The target is a fimbrial-type adhesion domain-containing protein from Burkholderia cepacia.

Target sequence: MLVSWLGTWTNEAQASSSTVNVYGDITASACNVVKSDQSKRVTLGSIPSKQFAGVGSTGLLVPFTLSLENCMASASGVSVTFNGSADLTNSNLLAVNTGGGAASGIGIELLDDTRTQIPINSASKVYSFTGDAGRVHLKFFARYMATQPTVTSGDANASMTFTLSYQ

Starting nanobody, numbered sequentially along the chain: QVQLVESGGGLVQPGGRLRLSCAASGFTFSIKLWQWYRQSPGTERELVAAILSDGSFTDYGDSVKGRFTISRDNAKTTVYLEMNSLKPEDTATYYCSALAGGRWYWGRGTQVTVSS

Modelled complex:
Amino acid sequence: MLVSWLGTWTNEAQASSSTVNVYGDITASACNVVKSDQSKRVTLGSIPSKQFAGVGSTGLLVPFTLSLENCMASASGVSVTFNGSADLTNSNLLAVNTGGGAASGIGIELLDDTRTQIPINSASKVYSFTGDAGRVHLKFFARYMATQPTVTSGDANASMTFTLSYQ
Amino acid sequence: QVQLVESGGGLVQPGGRLRLSCAASGFTFSIKLWQWYRQSPGTERELVAAILSDGSFTDYGDSVKGRFTISRDNAKTTVYLEMNSLKPEDTATYYCSALAGGRWYWGRGTQVTVSS
Repeated sequence: MLVSWLGTWTNEAQASSSTVNVYGDITASACNVVKSDQSKRVTLGSIPSKQFAGVGSTGLLVPFTLSLENCMASASGVSVTFNGSADLTNSNLLAVNTGGGAASGIGIELLDDTRTQIPINSASKVYSFTGDAGRVHLKFFARYMATQPTVTSGDANASMTFTLSYQ
Repeated sequence: QVQLVESGGGLVQPGGRLRLSCAASGFTFSIKLWQWYRQSPGTERELVAAILSDGSFTDYGDSVKGRFTISRDNAKTTVYLEMNSLKPEDTATYYCSALAGGRWYWGRGTQVTVSS
């Protein structure tokens, strides 16, 4: 069997930037988005390019939440659409920014709390409101995904907005 | 020197329990995310559990949900994995990982073997 990931990961310093900026965009409100989540930075971490073993291989899952408060009693659930530029090779992925110093052959996969992919610009499943605690935490994951057989190193940043659709 | 050191692995019978610890030292940035991964020879690395240091998020792999509990002690800069109802399928090398300062850090792993 091949050598474990331990030998390839070595805690080496990398200069590359690896952040997704997430901004809120609310079309109809049954809840308030918690202020800290109206503009959020999700750090995916620097991952050595050679860890991507071909198209569809992924980096590490990074969880993030969007927290809602003061929800109306009549609201039963919510879906989220993450809006942004789709990767040209895999349109389900959020495209990373281009330009000098940018990584290539990589996009950003978004996933719901069951680790099912949420395509960029498409609605998630409906998250049901549970209990009466006054806050609802919508759980998501993000990770890099290779779109080309070879990923080149560089900055891998992106921006997206989110839109909530209440039930 | 930044280090993550796992401990608490060992040999245990099916149905048994173990508690893994992973202590961090040398970090100049606060750790924002802890994860436990496991890997058996010939397989891909599997996410076991994740916890955000601020307590806002925990999650578990489907195969361990309900049996394992992740927790952290921010004052000791340590993450734990409480493993109950262990099965032979849980046999693997367990690695902790941490995200700090925009970088991922990994421990060297601790072996867990579940057999009769």

All the structures and binding effects described here are computer predictions, not laboratory measurements.

## D59L in CDR2

In the starting design, our first baseline, the binder's Asp59 forms a salt bridge with the target's Arg115 and rests against its Phe141. The mutation D59L presumably makes the nanobody a far weaker binder, as the variant has no reliable docked position. Leucine gives up the charge pairing and apparently offers too little in return.

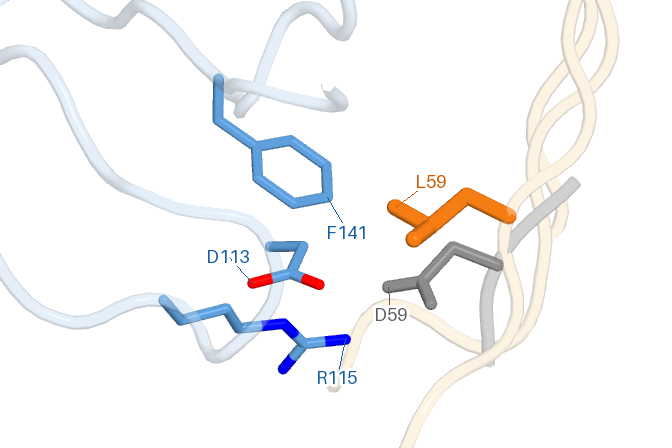
D59L beside the target's Asp113, Arg115 and Phe141, with the old side chain in gray, the new one in orange and target residues in blue. Dashes in these pictures mark polar contacts in a single prediction; a bond that most other predictions lack is treated as absent in the text.

## K32Y in CDR1

The binder's Lys32 has no consistent contact with the target. Replacing it with tyrosine is predicted to improve binding, and K32Y joins the baseline.

Tyr32 hydrogen bonds to the backbone of the target's Pro63. In CDR3, Leu99 gains contacts with the target's Thr43 and Val62, and the Gly102 backbone adds a hydrogen bond to the target's Ser46. A stiffer side chain that reaches the target strand may help seat the neighboring loop too.

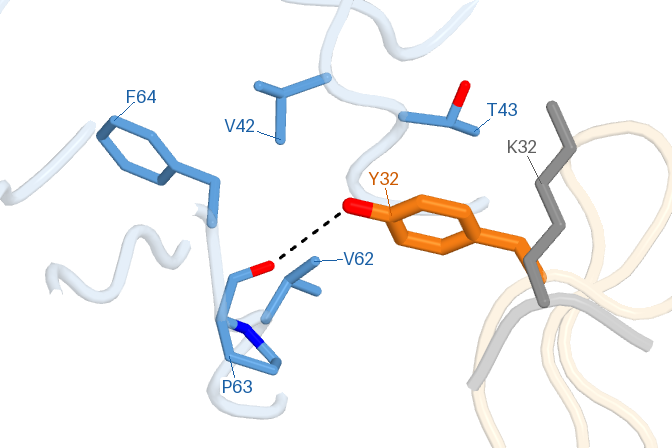
K32Y near the target's Val42, Thr43, Val62, Pro63 and Phe64.

## F57V in CDR2

The binder's Phe57 lies across the target's Pro63, Thr65, Lys139 and Phe141. The model suggests that F57V leaves affinity much lower, with no convincing complex. These target residues belong to separate strands, and valine is probably too small to span them as a flat ring can.

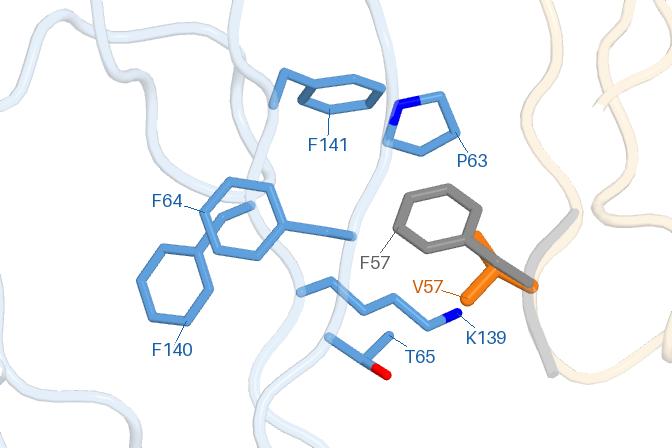
F57V laid onto the earlier design's pose, with the target's Pro63, Thr65, Lys139 and Phe141.

## Y32G in CDR1

Y32G removes the binder side chain that hydrogen bonds to the backbone of the target's Pro63. The variant is expected to fall far below the baseline, and its placement is uncertain. The lost bond is unlikely to be the whole story, since the original lysine managed without it. Glycine may also make CDR1 too flexible.

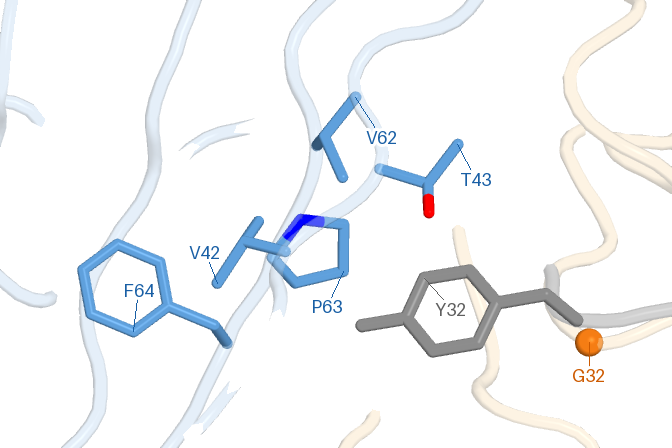
Y32G near the target's Val42, Thr43, Val62, Pro63 and Phe64.

## Q35F in CDR1

The binder's Gln35 hydrogen bonds to the backbone of the target's Leu61. Q35F makes predicted binding much worse, and no dependable pose emerges. A phenyl ring cannot replace the amide's hydrogen bond, and its bulk may keep the surfaces apart.

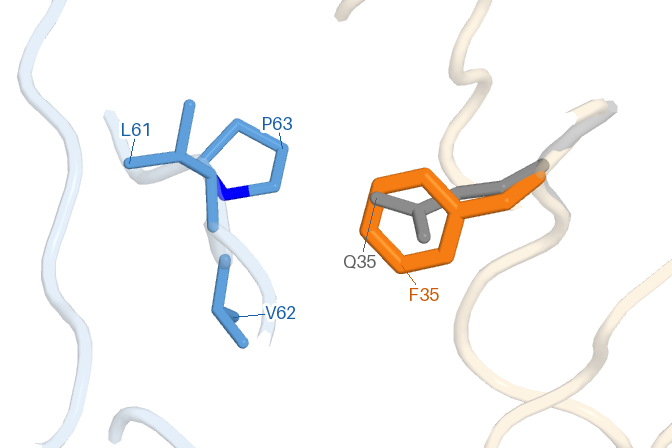
Q35F beside the target's Leu61, Val62 and Pro63.

## L52S in CDR2

The binder's Leu52 sits against the target's Pro63. With L52S, modelled affinity drops sharply and the nanobody has no clear place on the target. Proline's ring is a nonpolar surface, which a short, polar serine probably leaves uncovered.

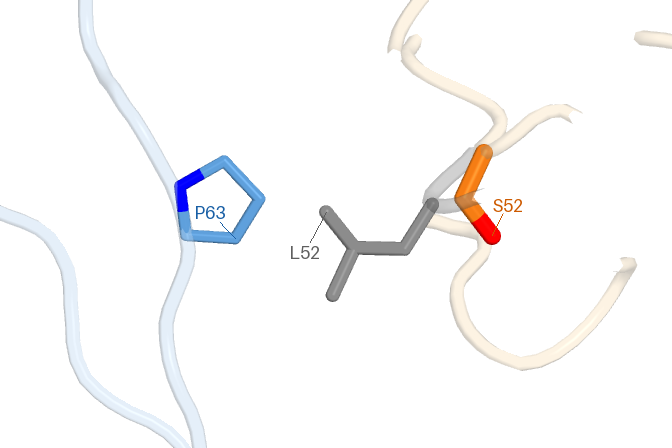
L52S next to the target's Pro63.

## D59S in CDR2

This variant puts serine in place of the binder's Asp59, the partner of the target's Arg115 and Phe141. D59S presumably leaves the binder far inferior to the baseline, without a trustworthy docked structure. Polarity alone seems insufficient: serine has neither a charge for the arginine nor much surface for the phenylalanine.

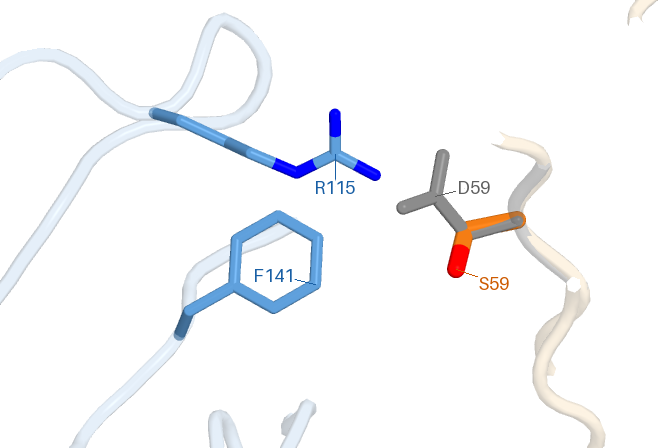
D59S laid onto the earlier design's pose, with the target's Arg115 and Phe141.

## L99Q in CDR3

The binder's Leu99 nestles against the target's Thr43, Leu44 and Val62. L99Q is predicted to bind much worse, and the model cannot place it confidently. Glutamine has enough reach, but it likely brings a polar amide into a largely nonpolar spot, where shedding water is costly.

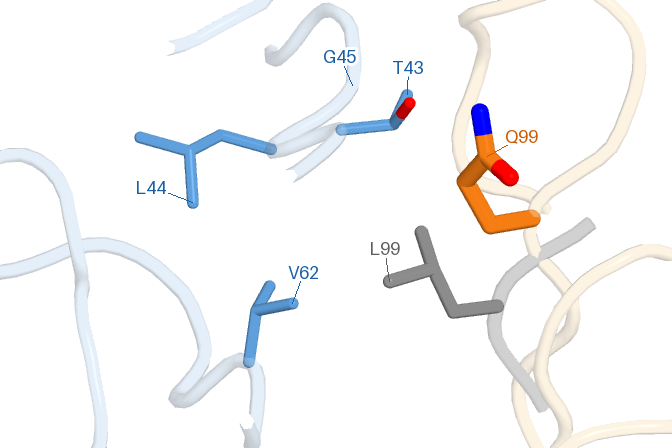
L99Q among the target's Thr43, Leu44, Gly45 and Val62.

## W104L in CDR3

The binder's Trp104 hydrogen bonds to the backbone of the target's Leu44 while covering its Gly45, Leu60 and Val62. The model suggests that W104L greatly lowers affinity, leaving no well-defined complex. Leucine is still hydrophobic, but it lacks both the broad indole ring and its NH donor, and either loss could matter.

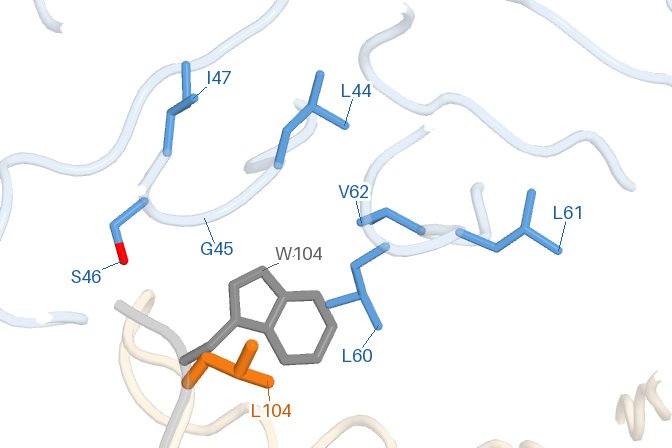
W104L with the target's Leu44, Gly45, Leu60, Val62 and their neighbors.

## Q35R in CDR1

Q35R swaps in arginine for the binder glutamine that bonds to the backbone of the target's Leu61. Expected binding is far poorer than the baseline's, with no credible pose. Arginine can donate hydrogen bonds, but it is long and charged. Together with Q35F, this suggests a tight space suited to a modest, neutral, polar side chain.

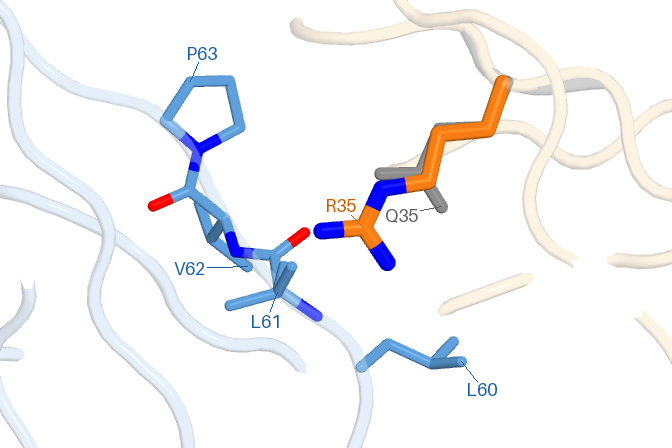
Q35R laid onto the earlier design's pose, with the target's Leu60, Leu61, Val62 and Pro63.

## R103T in CDR3

The binder's Arg103 makes no lasting contact with the target. R103T is predicted to bind about as well as the baseline and is not carried forward. Threonine also stays clear of the target, although neighboring Gly102 loses a backbone hydrogen bond to the target's Ser46. The side chain at 103 seems to contribute little.

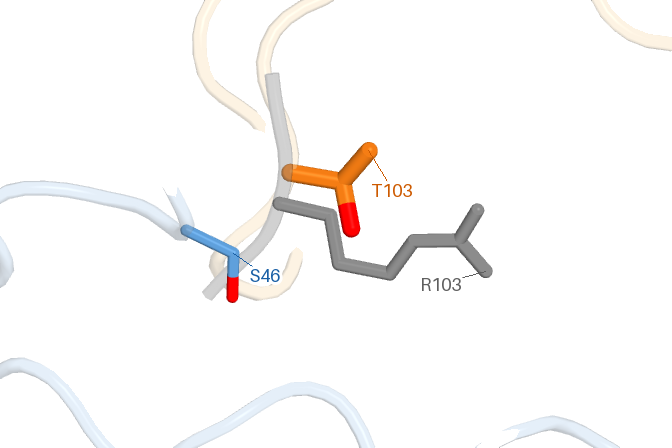
R103T near the target's Ser46.

## S56D in CDR2

The binder's Ser56 only grazes the target's Thr65. The model suggests that S56D leaves affinity far lower, and it finds no reliable binding arrangement. So light a contact does not explain so large a drop. The new charge may be poorly accommodated at the edge of the interface, or it may disturb the CDR2 turn.

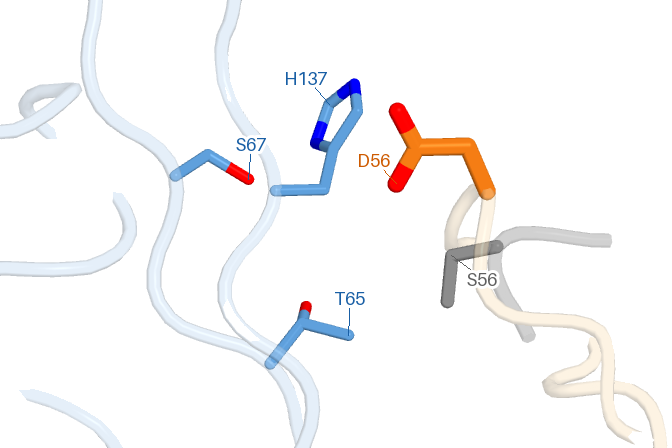
S56D near the target's Thr65, Ser67 and His137.

## D59F in CDR2

Here phenylalanine replaces the binder's Asp59, which pairs with the target's Arg115 and touches its Phe141. D59F presumably makes the binder superior to the baseline, and it is kept alongside K32Y.

The salt bridge is gone, but Phe59 lies against both Arg115 and Phe141, and the binder's framework Leu47 now meets the target's Leu61. An aromatic face can interact favorably with arginine's flat, charged group and with another ring. That may be why phenylalanine compensates for the lost charge when leucine, tried on the starting design, does not.

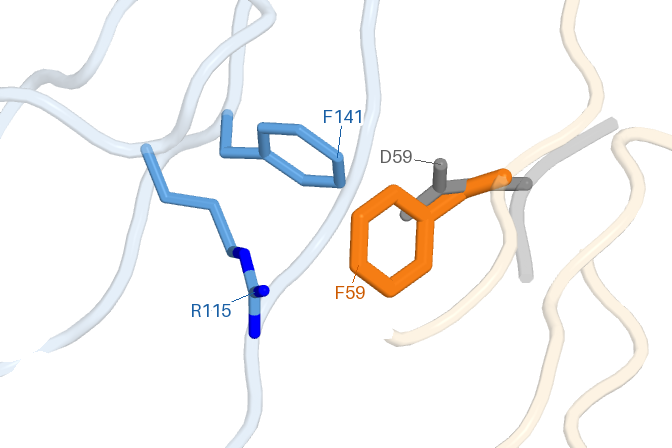
D59F beside the target's Arg115 and Phe141.

## G101D in CDR3

The binder's Gly101 has no steady partner on the target. G101D makes essentially no difference to predicted binding, so the baseline keeps glycine. The aspartate finds no partner either. It probably faces solvent, where a charge costs little and earns little.

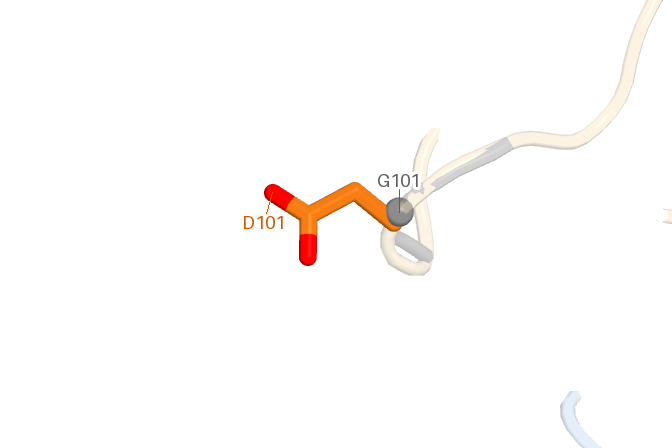
G101D, with no target residue close enough to be drawn.

## F59A in CDR2

F59A trims away the binder ring that rests on the target's Arg115 and Phe141. Computed affinity falls steeply, and the docking becomes uncertain. Across the variants at 59, the likeliest reading is that this patch needs either a complementary charge or an aromatic face. Alanine, serine and leucine supply neither.

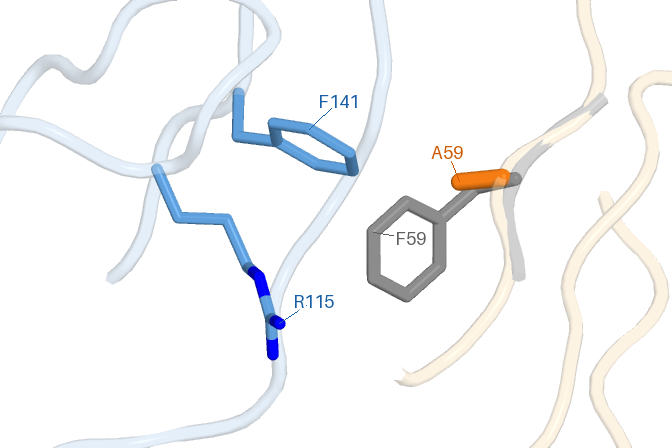
F59A laid onto the earlier design's pose, with the target's Arg115 and Phe141.

## L33V in CDR1

The binder's Leu33 touches the target's Val62 and Pro63. L33V is expected to outperform the baseline, and it is carried forward with K32Y and D59F.

Val33 keeps only the Pro63 contact. In CDR2, Ser56 now reaches the target's His137, while Phe57 loses a contact with the target's Phe64. These changes offer no obvious explanation for the gain, though the shorter side chain may let the surfaces settle together more comfortably.

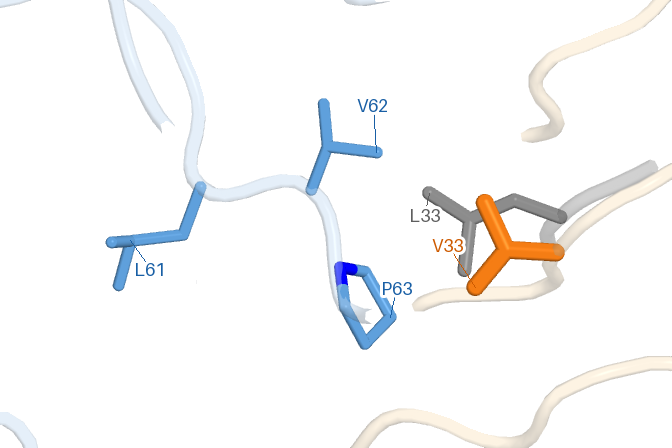
L33V beside the target's Leu61, Val62 and Pro63.

## L99V in CDR3

L99V makes the same substitution at the binder's Leu99, which now touches the target's Thr43 and Val62. This variant is predicted to bind far worse and has no convincing pose. Valine is nonpolar but probably too short. Considered with L99Q, it suggests that the position needs both reach and hydrophobicity.

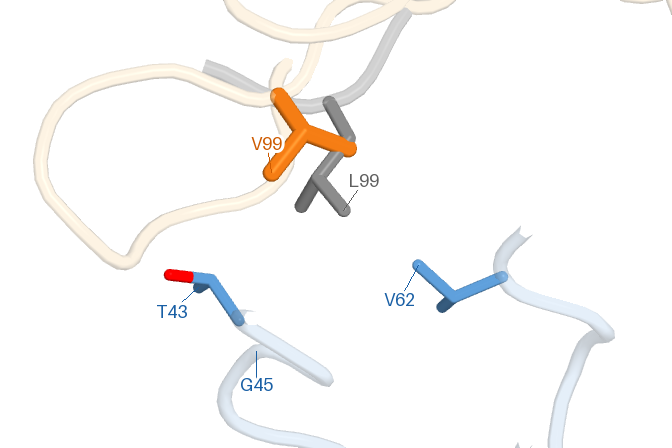
L99V near the target's Thr43, Gly45 and Val62.

## W104K in CDR3

W104K puts lysine where the binder's tryptophan bonds to the target's Leu44 backbone and covers Gly45, Leu60 and Val62. The model suggests a large loss of affinity, again without a dependable complex. Lysine has a donor, but its thin, charged chain is a poor cover for a nonpolar patch. With leucine also falling short, the broad ring itself appears important.

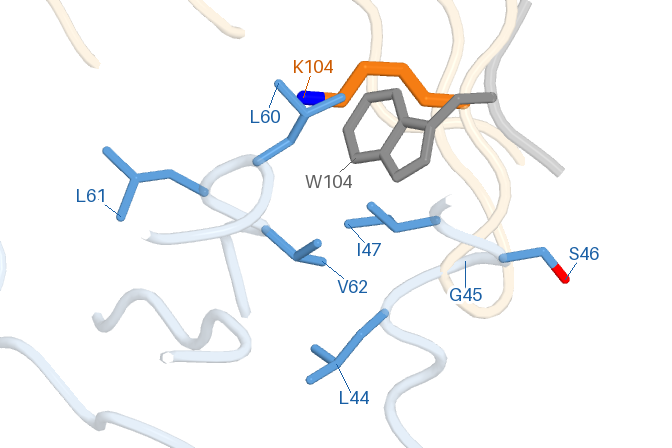
W104K laid onto the earlier design's pose, with the target's Leu44, Gly45, Leu60, Val62 and their neighbors.

## What this target wants

The best design combines K32Y, L33V and D59F. It is predicted to bind far better than the starting nanobody, with a confidently modelled interface.

Final sequence: QVQLVESGGGLVQPGGRLRLSCAASGFTFSIYVWQWYRQSPGTERELVAAILSDGSFTFYGDSVKGRFTISRDNAKTTVYLEMNSLKPEDTATYYCSALAGGRWYWGRGTQVTVSS

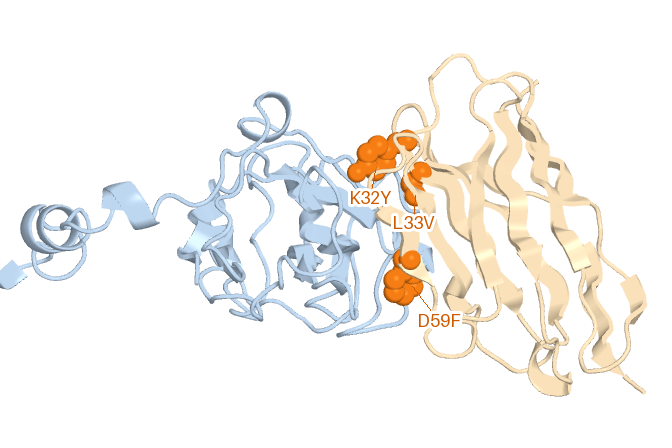
The final complex, with the target in pale blue, the binder in pale orange and side chains that differ from the start as orange spheres.

The predictions favor a binder that covers the target's stretch from Leu60 to Pro63 with nonpolar side chains while hydrogen bonding to its backbone. On the binder, that means tyrosine at 32, a compact valine at 33, glutamine at 35 and leucine at 52. Framework Tyr37, Leu47 and Trp106 add to the cover, though none was varied.

On one flank, the predictions favor aromatic rings at binder positions 57 and 59, facing the target's Lys139, Phe141 and Arg115. Aspartate is workable at 59, but phenylalanine does better. On the other, the target's Thr43 to Ser46 loop and Val62 call for leucine at binder position 99 and tryptophan at 104, with the Gly102 backbone bonding to Ser46.

The changes to avoid, by these predictions, are smaller or more polar replacements at binder positions 52, 57, 99 and 104, glycine at 32, bulky residues at 35, aspartate at 56, and leucine, serine or alanine at 59. Positions 101 and 103 tolerate the mutations tried, with no predicted gain.